# Designing a nanobody against ribosomal protein uS17

A glutamate sits on a strand of bacterial small ribosomal subunit protein uS17, offering a negative charge amid lysines and hydrophobic side chains. This surface is the target of a 118-residue nanobody.

Target sequence: MERGQRKVRIGTVVSNKMQKTIVVAVEDKFRHPLYGKIVKRTKKYKVHDENNICNVGDVVKIMETRPLSKEKRWRLVEVIKKAE

Starting nanobody: QVQLVESGGGLVQPGGSLRLSCAASGFTFSDYLVNWYRQVPGQGLEWVTSIFTSGTTYYADSVKGRFTVSRDNPKSTVSLQMNSLKPEDTGVYYCMAINPDDPRSLHWGQGTQVTVSS

Predicted complex (target, then binder):
């Protein structure tokens, strides 16, 4: 059976103080269970950056992945806008 | 016609304050997150702050506690209040808007100069 679709998000790198790990702030959307209206919330995710290519302020695309650690379930797909 | 226009820059003494504004037209501003960057001559852009479509904000460590970003979606503006300014805050400040659902819709302003000098 094929794996289900992985979530993709766009956000801004807000921290890059760890090896191979960035913190990305993104907006998540979900359908309100009672009203059916789409609601937006901002979350921070720990994101795997294998080659340490991101800087704080970069706009990035990230993808949900298998847990790489207890806290890291996302990986870098691409840098949309380098801060530098 | 799509535009982002920064304003409010100027010359200020250390410890002073400035308020920058970023005015948008020609697109649905409420769908866009806005980042502020600054550029010191001869260096790349440094991220300063972000404000998301929800109004949630994030700040670079170098400005946290001194700068406050806010947005007024009905007026299609973002404001950056800069307090306790330091010489290292000198640079050209740019706003950038991007739609998280369509990242090819990315817009830059032309920049406004901030100079902090005794």
């Amino acid at each position: 059976m094929e794996r289900g679709q992985r979530k993709v998000r766009i956000g801004t790198v807000v921290s890059n103080k760890m090896q191979k790990t960035i913190v990305v702030a993104v907006e998540d959307k979900f359908r309100h269970p009672l009203y059916g209206k789409i609601v937006k919330r901002t979350k921070k995710y720990k994101v795997h950056d294998e080659n340490n290519i991101c800087n704080v302020g970069d706009v990035v695309k990230i993808m949900e992945t298998r847990p790489l650690s207890k806290e890291k379930r996302w990986r870098l797909v691409e840098v949309i806008k380098k801060a530098e | 016609q799509v535009q982002l226009v920064e304003s409010g820059g100027g010359l200020v003494q250390p410890g002073g304050s400035l308020r920058l504004s970023c005015a948008a037209s020609g697109f649905t501003f409420s769908d866009y997150l806005v980042n502020w960057y600054r550029q010191v001559p001869g260096q790349g852009l440094e991220w300063v702050t972000s404000i998301f479509t929800s109004g949630t904000t994030y700040y670079a460590d170098s400005v946290k506690g001194r700068f406050t970003v806010s947005r007024d979606n009905p007026k299609s503006t973002v404001s950056l209040q800069m307090n306790s300014l330091k010489p290292e805050d000198t640079g050209v400040y740019y706003c950038m808007a991007i739609n998280p659902d369509d990242p090819r819709s990315l817009h830059w302003g032309q920049g406004t100069q901030v100079t902090v000098s005794s």

Every structure and outcome here is computed rather than measured, with each substitution's effect inferred from a model of the complex. Numbering runs sequentially along each chain and follows no antibody scheme.

At the start, the binder's CDR2 loop lies against that glutamate, Glu27, and the target's nearby Ala25 and Thr42. CDR3 reaches the target's Ile10 and Lys29, and the framework covers its Val14 and Gly57. Each mutant is built on, and compared with, the current lead, meaning the best design so far.

## Thr53Ser + Tyr58Phe

Problem: What is the expected effect of Thr53Ser + Tyr58Phe on binding?

Solution: It is expected to enhance binding, and both substitutions carry forward. In CDR2, Ser53 keeps threonine's hydrogen bonds to the target's Glu27 and adds one to Lys40. Phe58 covers the target's Val14, Ala25, Thr42 and Lys44 as tyrosine does, suggesting the hydroxyl is dispensable. Neither substitution can take sole credit.

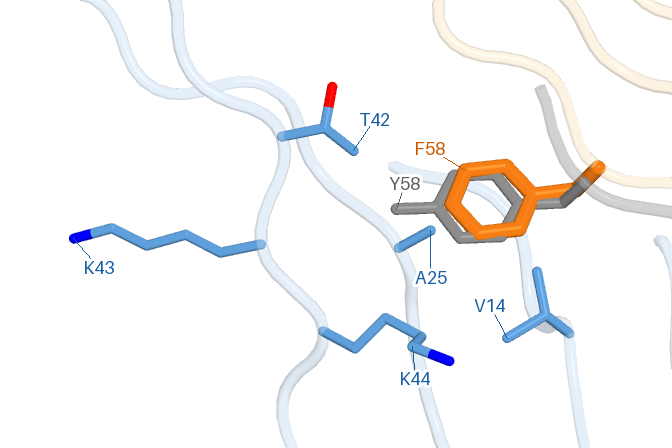
Tyr58Phe, with the old side chain gray, the new one orange, and target Val14, Ala25, Thr42 and Lys44 blue. The close-ups each come from a single predicted structure, whose polar contacts are dashed; a bond that most other predictions lack is treated as absent in the text.

## Asn35Tyr + Leu106Phe

Problem: Is Asn35Tyr + Leu106Phe expected to raise or reduce affinity?

Solution: It is expected to reduce it. Tyr35 in CDR1 retains the hydrogen bond to the target's Thr12 and leans on Thr12 and Val59, while Phe106 in CDR3 settles against the target's Ile80. However, binder Phe58 and Met96 lose target Lys44 and Val59, respectively. The added bulk may displace existing contacts.

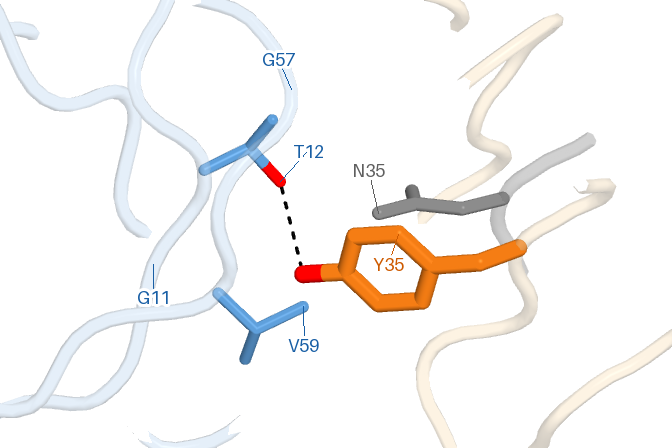
Asn35Tyr beside target Thr12 and Val59.

## Thr56Asn + Met96Asp

Problem: True or false: Thr56Asn + Met96Asp changes predicted binding very little.

Solution: True, and the current lead stays. Asn56 in CDR2 reproduces threonine's hydrogen bond and packing with the target's Thr42. In CDR3, Asp96 trades methionine's contact with the target's Val59 for a salt bridge to Lys81, perhaps an even exchange.

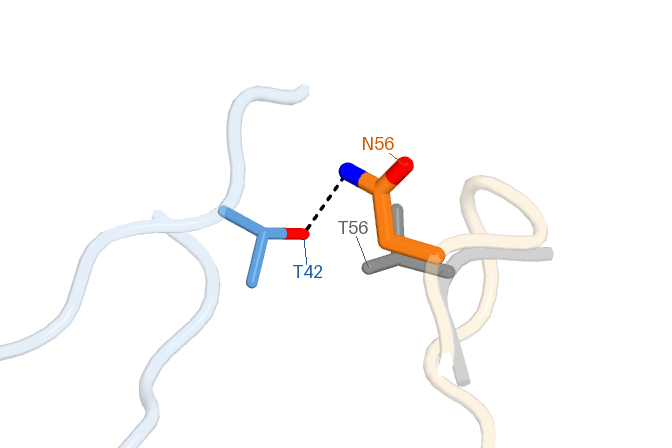
Thr56Asn beside target Thr42.

## Phe52Trp

Problem: Is the Phe52Trp mutant predicted to bind more tightly than the current lead?

Solution: No, predicted binding is weaker. Both rings at this CDR2 position rest on the target's Ala25, Val26, Glu27 and Thr42. With tryptophan, though, binder Ser54 loses a hydrogen bond to target Glu27, and binder Trp47 leaves target Thr12. The larger ring probably nudges its neighbors out of place.

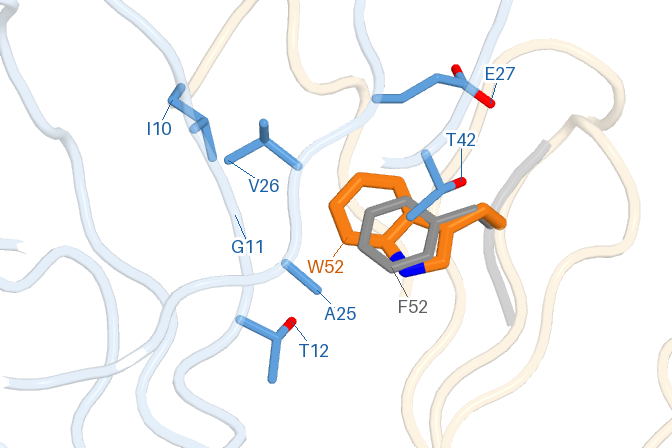
Phe52Trp beside target Ala25, Val26, Glu27 and Thr42.

## Phe52Pro + Pro100Lys

Problem: Would you expect Phe52Pro + Pro100Lys to loosen the binder's hold?

Solution: Yes, the predicted hold loosens greatly. The model cannot place this mutant reliably, so its contacts are unknown. Proline removes the ring covering the target's Ala25 to Glu27 and may distort CDR2. Pro100 in CDR3 only grazes the target's Ile10, making position 52 the likelier cause.

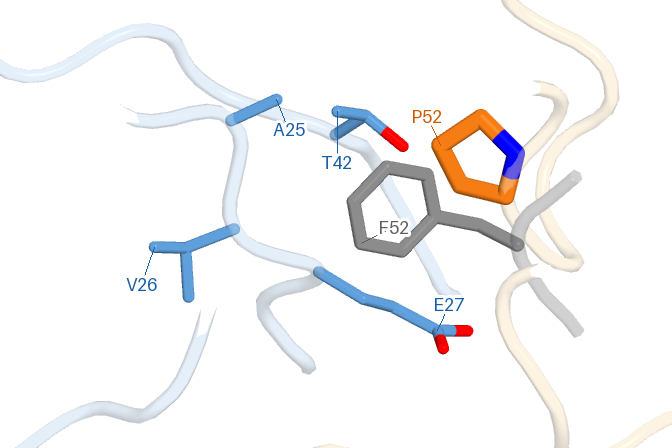
Phe52Pro with target Ala25, Val26, Glu27 and Thr42.

## Phe58Leu + Leu106Phe

Problem: How should Phe58Leu + Leu106Phe affect binding?

Solution: It is expected to diminish binding. Leu58 hardly reaches the target patch around Val14 that phenylalanine covers, and binder Asp31 loses its salt bridge to target Lys40. Phe106 gains packing against the target's Ile80 and Lys81, apparently too little to compensate.

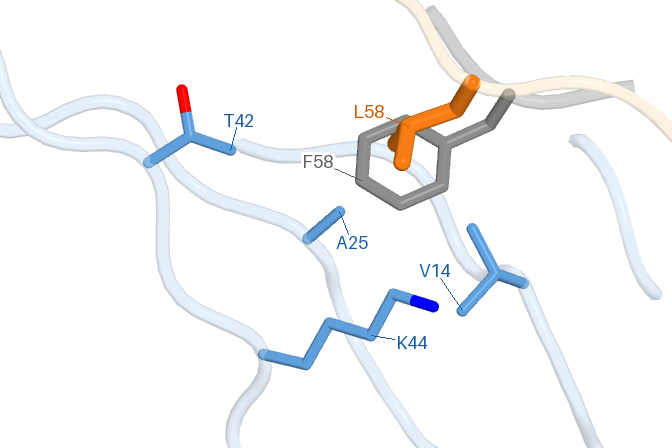
Phe58Leu beside target Val14, Ala25, Thr42 and Lys44.

## Ser50Val + Ser54Gly

Problem: Is Ser50Val + Ser54Gly expected to enhance or reduce affinity?

Solution: It is expected to enhance it, and this mutant becomes the current lead. In CDR2, Val50 only brushes the target's Thr12, as serine does. Gly54 gives up a side-chain hydrogen bond to the target's Glu27 but keeps the backbone one, and binder Pro100 now meets target Ile10. Glycine may ease the loop's turn, though the contacts do not clearly explain the gain.

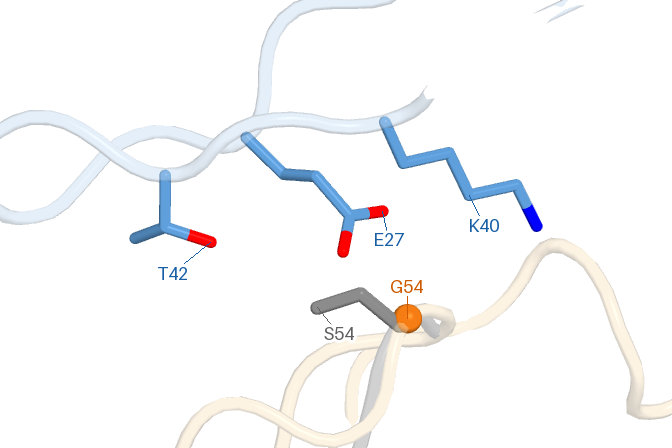
Ser54Gly beside target Glu27, Lys40 and Thr42.

## Phe58Tyr + Pro100Lys

Problem: True or false: Phe58Tyr + Pro100Lys leaves predicted binding nearly unchanged.

Solution: False; predicted binding deteriorates. Tyr58 touches the same target residues as phenylalanine, while Lys100 abandons the target's Ile10 and lies against Glu27 without forming a salt bridge. Either the restored hydroxyl or the loss of proline's rigidity could be responsible.

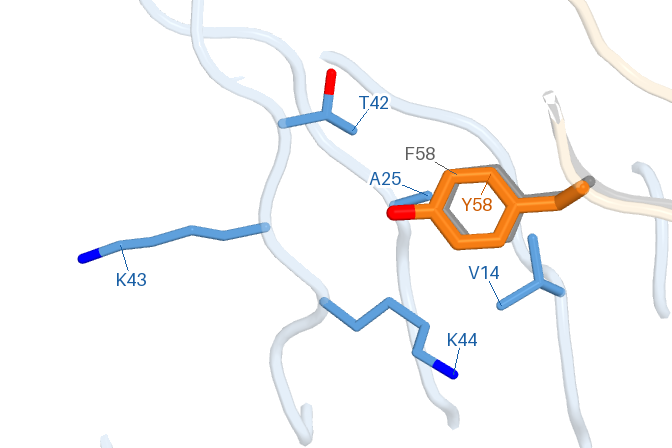
Phe58Tyr beside target Val14, Ala25, Thr42 and Lys44.

## Asp31Ser + Ile98Tyr

Problem: Does Asp31Ser + Ile98Tyr bind more tightly in the model?

Solution: No, predicted binding is far weaker. Ser31 in CDR1 cannot replace aspartate's salt bridges to the target's Lys29 and Lys40. Tyr98 in CDR3 stays on the target's Val59 and gains a hydrogen bond to Thr12, but binder Asn35 loses its own bond there. Binder Ser53 and Gly54 also lose hydrogen bonds, suggesting a wider shift.

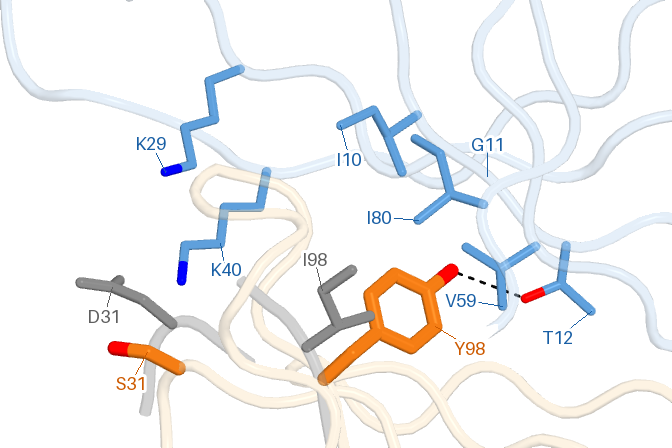
Ile98Tyr and Asp31Ser with target Thr12, Lys29, Lys40 and Val59.

## Phe52Ser + Gly54Tyr

Problem: Is Phe52Ser + Gly54Tyr expected to loosen the binder's hold?

Solution: Yes, the predicted loosening is large, and no trustworthy arrangement of the complex emerges. Serine removes the ring at position 52, while tyrosine adds bulk where the binder's backbone bonds to the target's Glu27. Either could plausibly unseat CDR2.

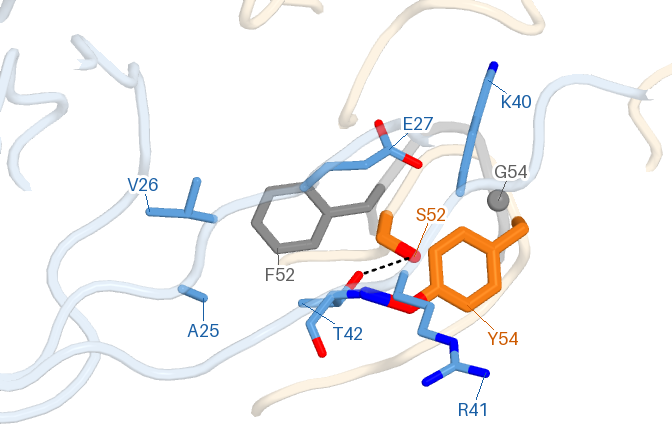
Gly54Tyr and Phe52Ser with target Ala25, Glu27 and Thr42.

## Val50Ser + Leu106Glu

Problem: What effect is Val50Ser + Leu106Glu predicted to have?

Solution: It is predicted to diminish binding. Both positions remain at the fringe of the interface, and Glu106 forms no salt bridge with the target's nearby Lys81. Binder Ile98 slips off target Val59. The hydrophobic originals may support the loops, but the direct contacts explain little.

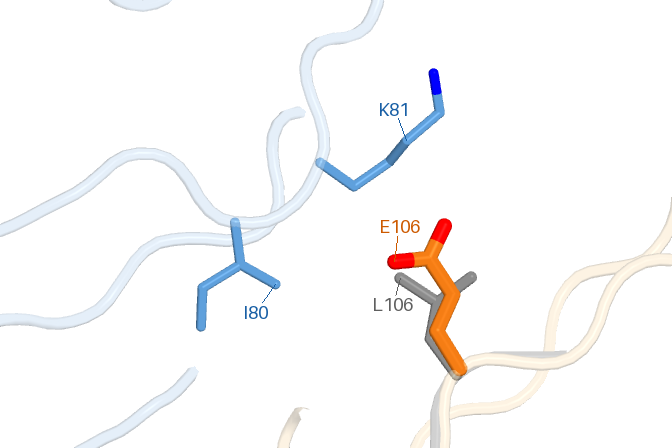
Leu106Glu near target Ile80 and Lys81.

## Phe52Val

Problem: Should Phe52Val increase or decrease predicted affinity?

Solution: It is expected to decrease it. Valine still touches the target's Ala25, Val26 and Glu27 but falls short of Thr42. Binder Ser53, Ile98 and Pro100 also lose target Lys40, Val59 and Ile10, respectively. Since tryptophan fares worse too, this site seems to select for phenylalanine's size and shape.

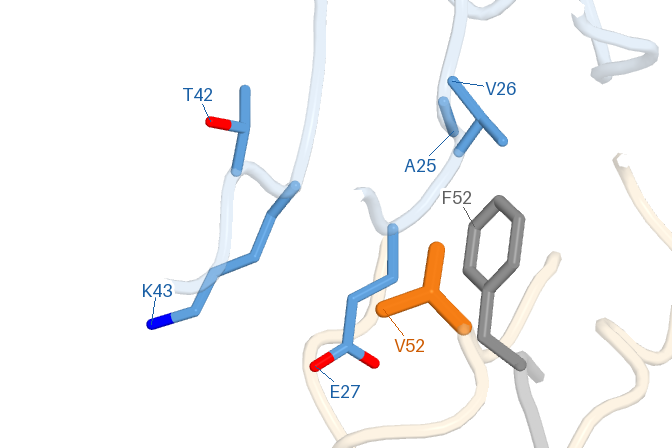
Phe52Val beside target Ala25, Val26, Glu27 and Thr42.

## Thr56Leu

Problem: True or false: Thr56Leu makes little difference to predicted binding.

Solution: False; predicted binding deteriorates sharply. Leucine still lies against the target's Thr42 but cannot hydrogen-bond to it, and binder Pro100 loses target Ile10. Given that asparagine appears tolerated, a bulky, purely hydrophobic group may be a poor neighbor for this polar residue.

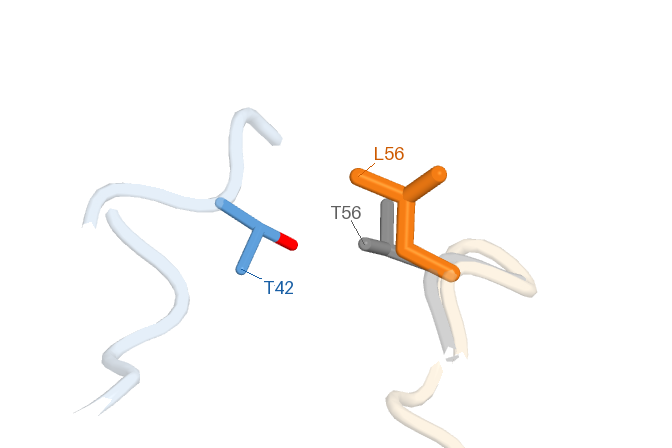
Thr56Leu beside target Thr42.

## Asn35Asp + Ser53Pro

Problem: Is Asn35Asp + Ser53Pro predicted to bind more tightly?

Solution: No, it is predicted to bind much more weakly. Asp35 preserves the hydrogen bond to the target's Thr12. Pro53, lacking both a hydroxyl and a backbone NH, merely rests on the target's Glu27, forfeiting serine's bonds to Glu27 and Lys40. That loss is the likelier cause.

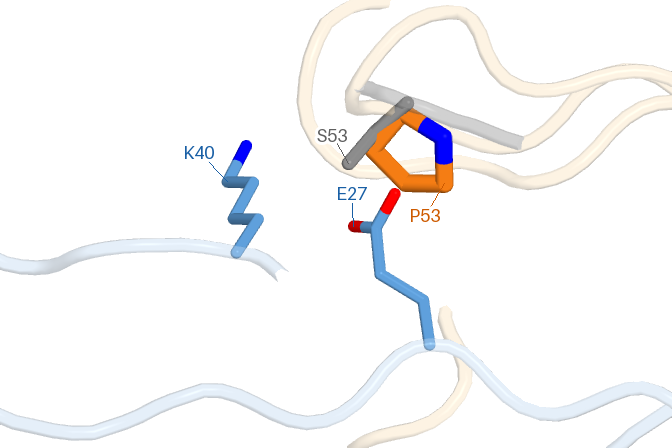
Ser53Pro beside target Glu27 and Lys40.

## Asn35Pro + Phe52Thr

Problem: Would you expect Asn35Pro + Phe52Thr to slacken the binder's grip?

Solution: Yes, the predicted grip slackens greatly. Pro35 cannot keep the hydrogen bond to the target's Thr12. Thr52 bonds to the target's Glu27 and Thr42 but leaves Ala25 and Val26 uncovered. CDR3 gains contacts at target Arg9 and Ile10 while binder Asp61 loses target Lys17, suggesting the nanobody has shifted.

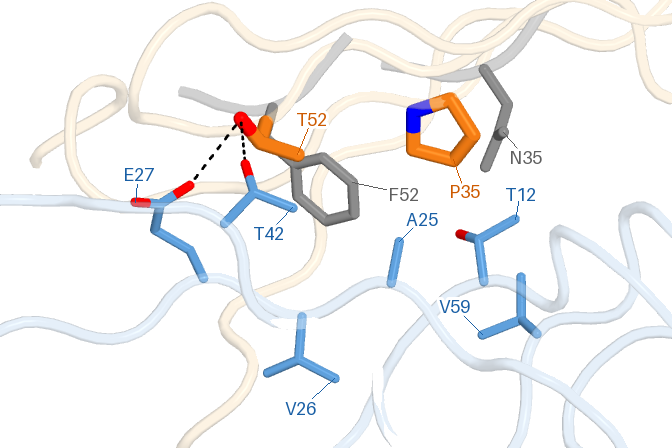
Phe52Thr and Asn35Pro with target Thr12, Ala25, Glu27 and Thr42.

## Ser53Val + Leu106Phe

Problem: What does the model expect of Ser53Val + Leu106Phe?

Solution: It expects greatly diminished binding. Val53 loses serine's hydrogen bonds to the target's Glu27 and Lys40, and Phe106 finds no stable partner. Salt bridges from binder Asp31 to target Lys40 and from binder Asp101 to target Lys29 disappear too. As with proline, a nonpolar residue at 53 seems ill suited to these charged neighbors.

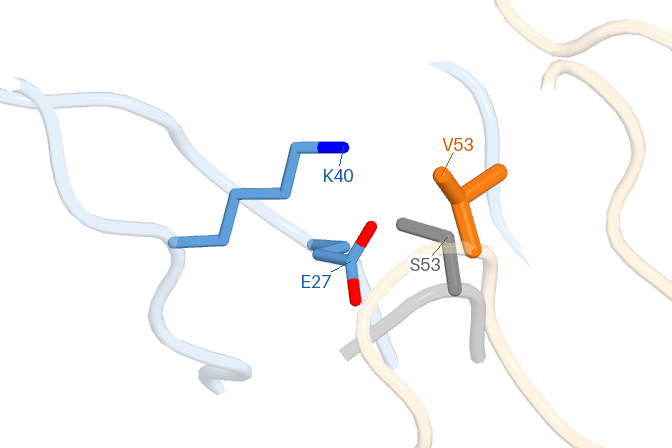
Ser53Val beside target Glu27 and Lys40.

## Asp31Trp + Pro103Phe

Problem: Is Asp31Trp + Pro103Phe expected to be affinity-enhancing or affinity-reducing?

Solution: It is expected to be strongly reducing. Trp31 loses aspartate's salt bridges to the target's Lys29 and Lys40 and makes no lasting contact. Phe103 in CDR3 adds the target's Ile80 to proline's contact with Ile10, but binder Ile98 and Pro100 lose their packing. Both the missing charge and a reshaped loop may contribute.

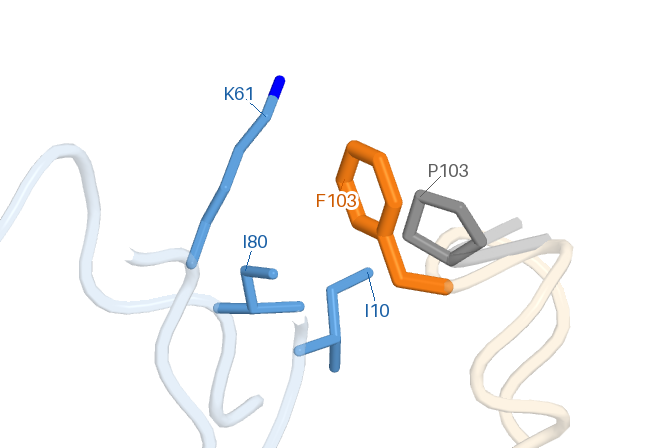
Pro103Phe beside target Ile10 and Ile80.

## Thr56Gly

Problem: True or false: Thr56Gly barely alters predicted binding.

Solution: False; predicted binding improves, and the substitution is kept. Glycine gives up threonine's hydrogen bond and packing with the target's Thr42, and binder Asp31 loses its salt bridge to target Lys40, so the contacts do not explain the gain. Perhaps a flexible, uncrowded loop sits better. Leucine's poor showing then seems more a matter of hydrophobic bulk than of the missing bond.

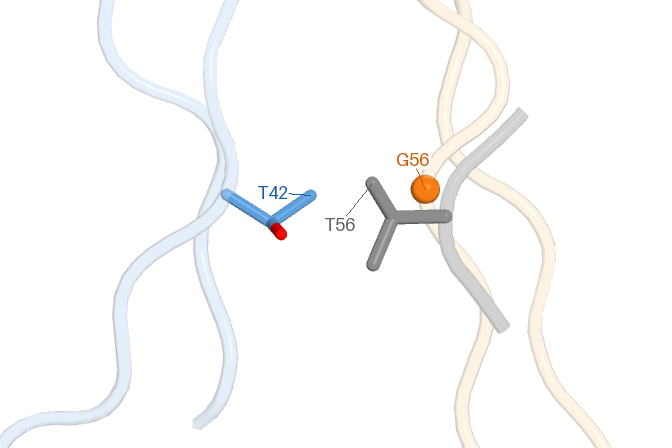
Thr56Gly beside target Thr42.

## What this target wants from a binder

The best design carries Ser50Val + Thr53Ser + Ser54Gly + Thr56Gly + Tyr58Phe, all in CDR2. It is predicted to bind far better than the starting nanobody, with a confidently modelled interface.

Final nanobody: QVQLVESGGGLVQPGGSLRLSCAASGFTFSDYLVNWYRQVPGQGLEWVTVIFSGGGTFYADSVKGRFTVSRDNPKSTVSLQMNSLKPEDTGVYYCMAINPDDPRSLHWGQGTQVTVSS

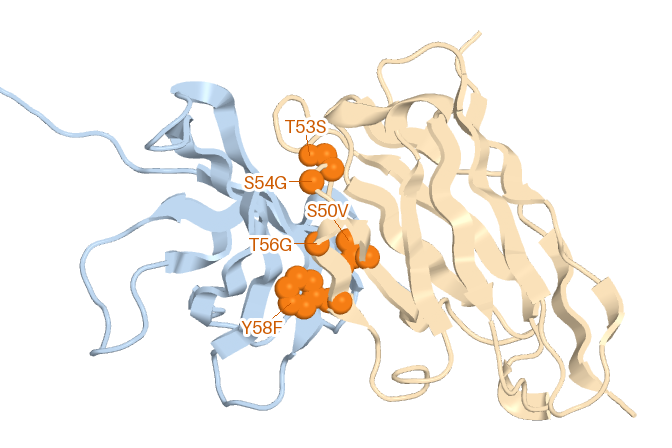
The final complex, with the target pale blue, the binder pale orange, and side chains that differ from the start as orange spheres.

The predictions favor a CDR2 with well-fitted rings and little bulk between them. Binder position 52 prefers phenylalanine over the target's Ala25 to Glu27 and Thr42, and position 58 appears to suit phenylalanine over Val14. Position 53 favors a small hydrogen-bonding residue facing the target's Glu27 and Lys40. Glycine is favored at 56, and glycine at 54 is favored together with valine at 50.

Around this core, the favored design keeps Asn35 bonded to the target's Thr12, with Ile98 and Pro103 on the target's Val59 and Ile10. Binder Asp61 and Asp101 pair with target Lys17 and Lys29, while the untested framework residues Tyr37, Leu45, Trp47 and Trp108 complete the interface.

The predictions disfavor a larger or smaller residue at binder position 52 and leucine at 56. Evidence from paired substitutions also argues against nonpolar residues at 53, removal of Asp31, and added aromatic bulk at 35, 98, 103 or 106. On this surface, extra contacts often come at the cost of existing ones.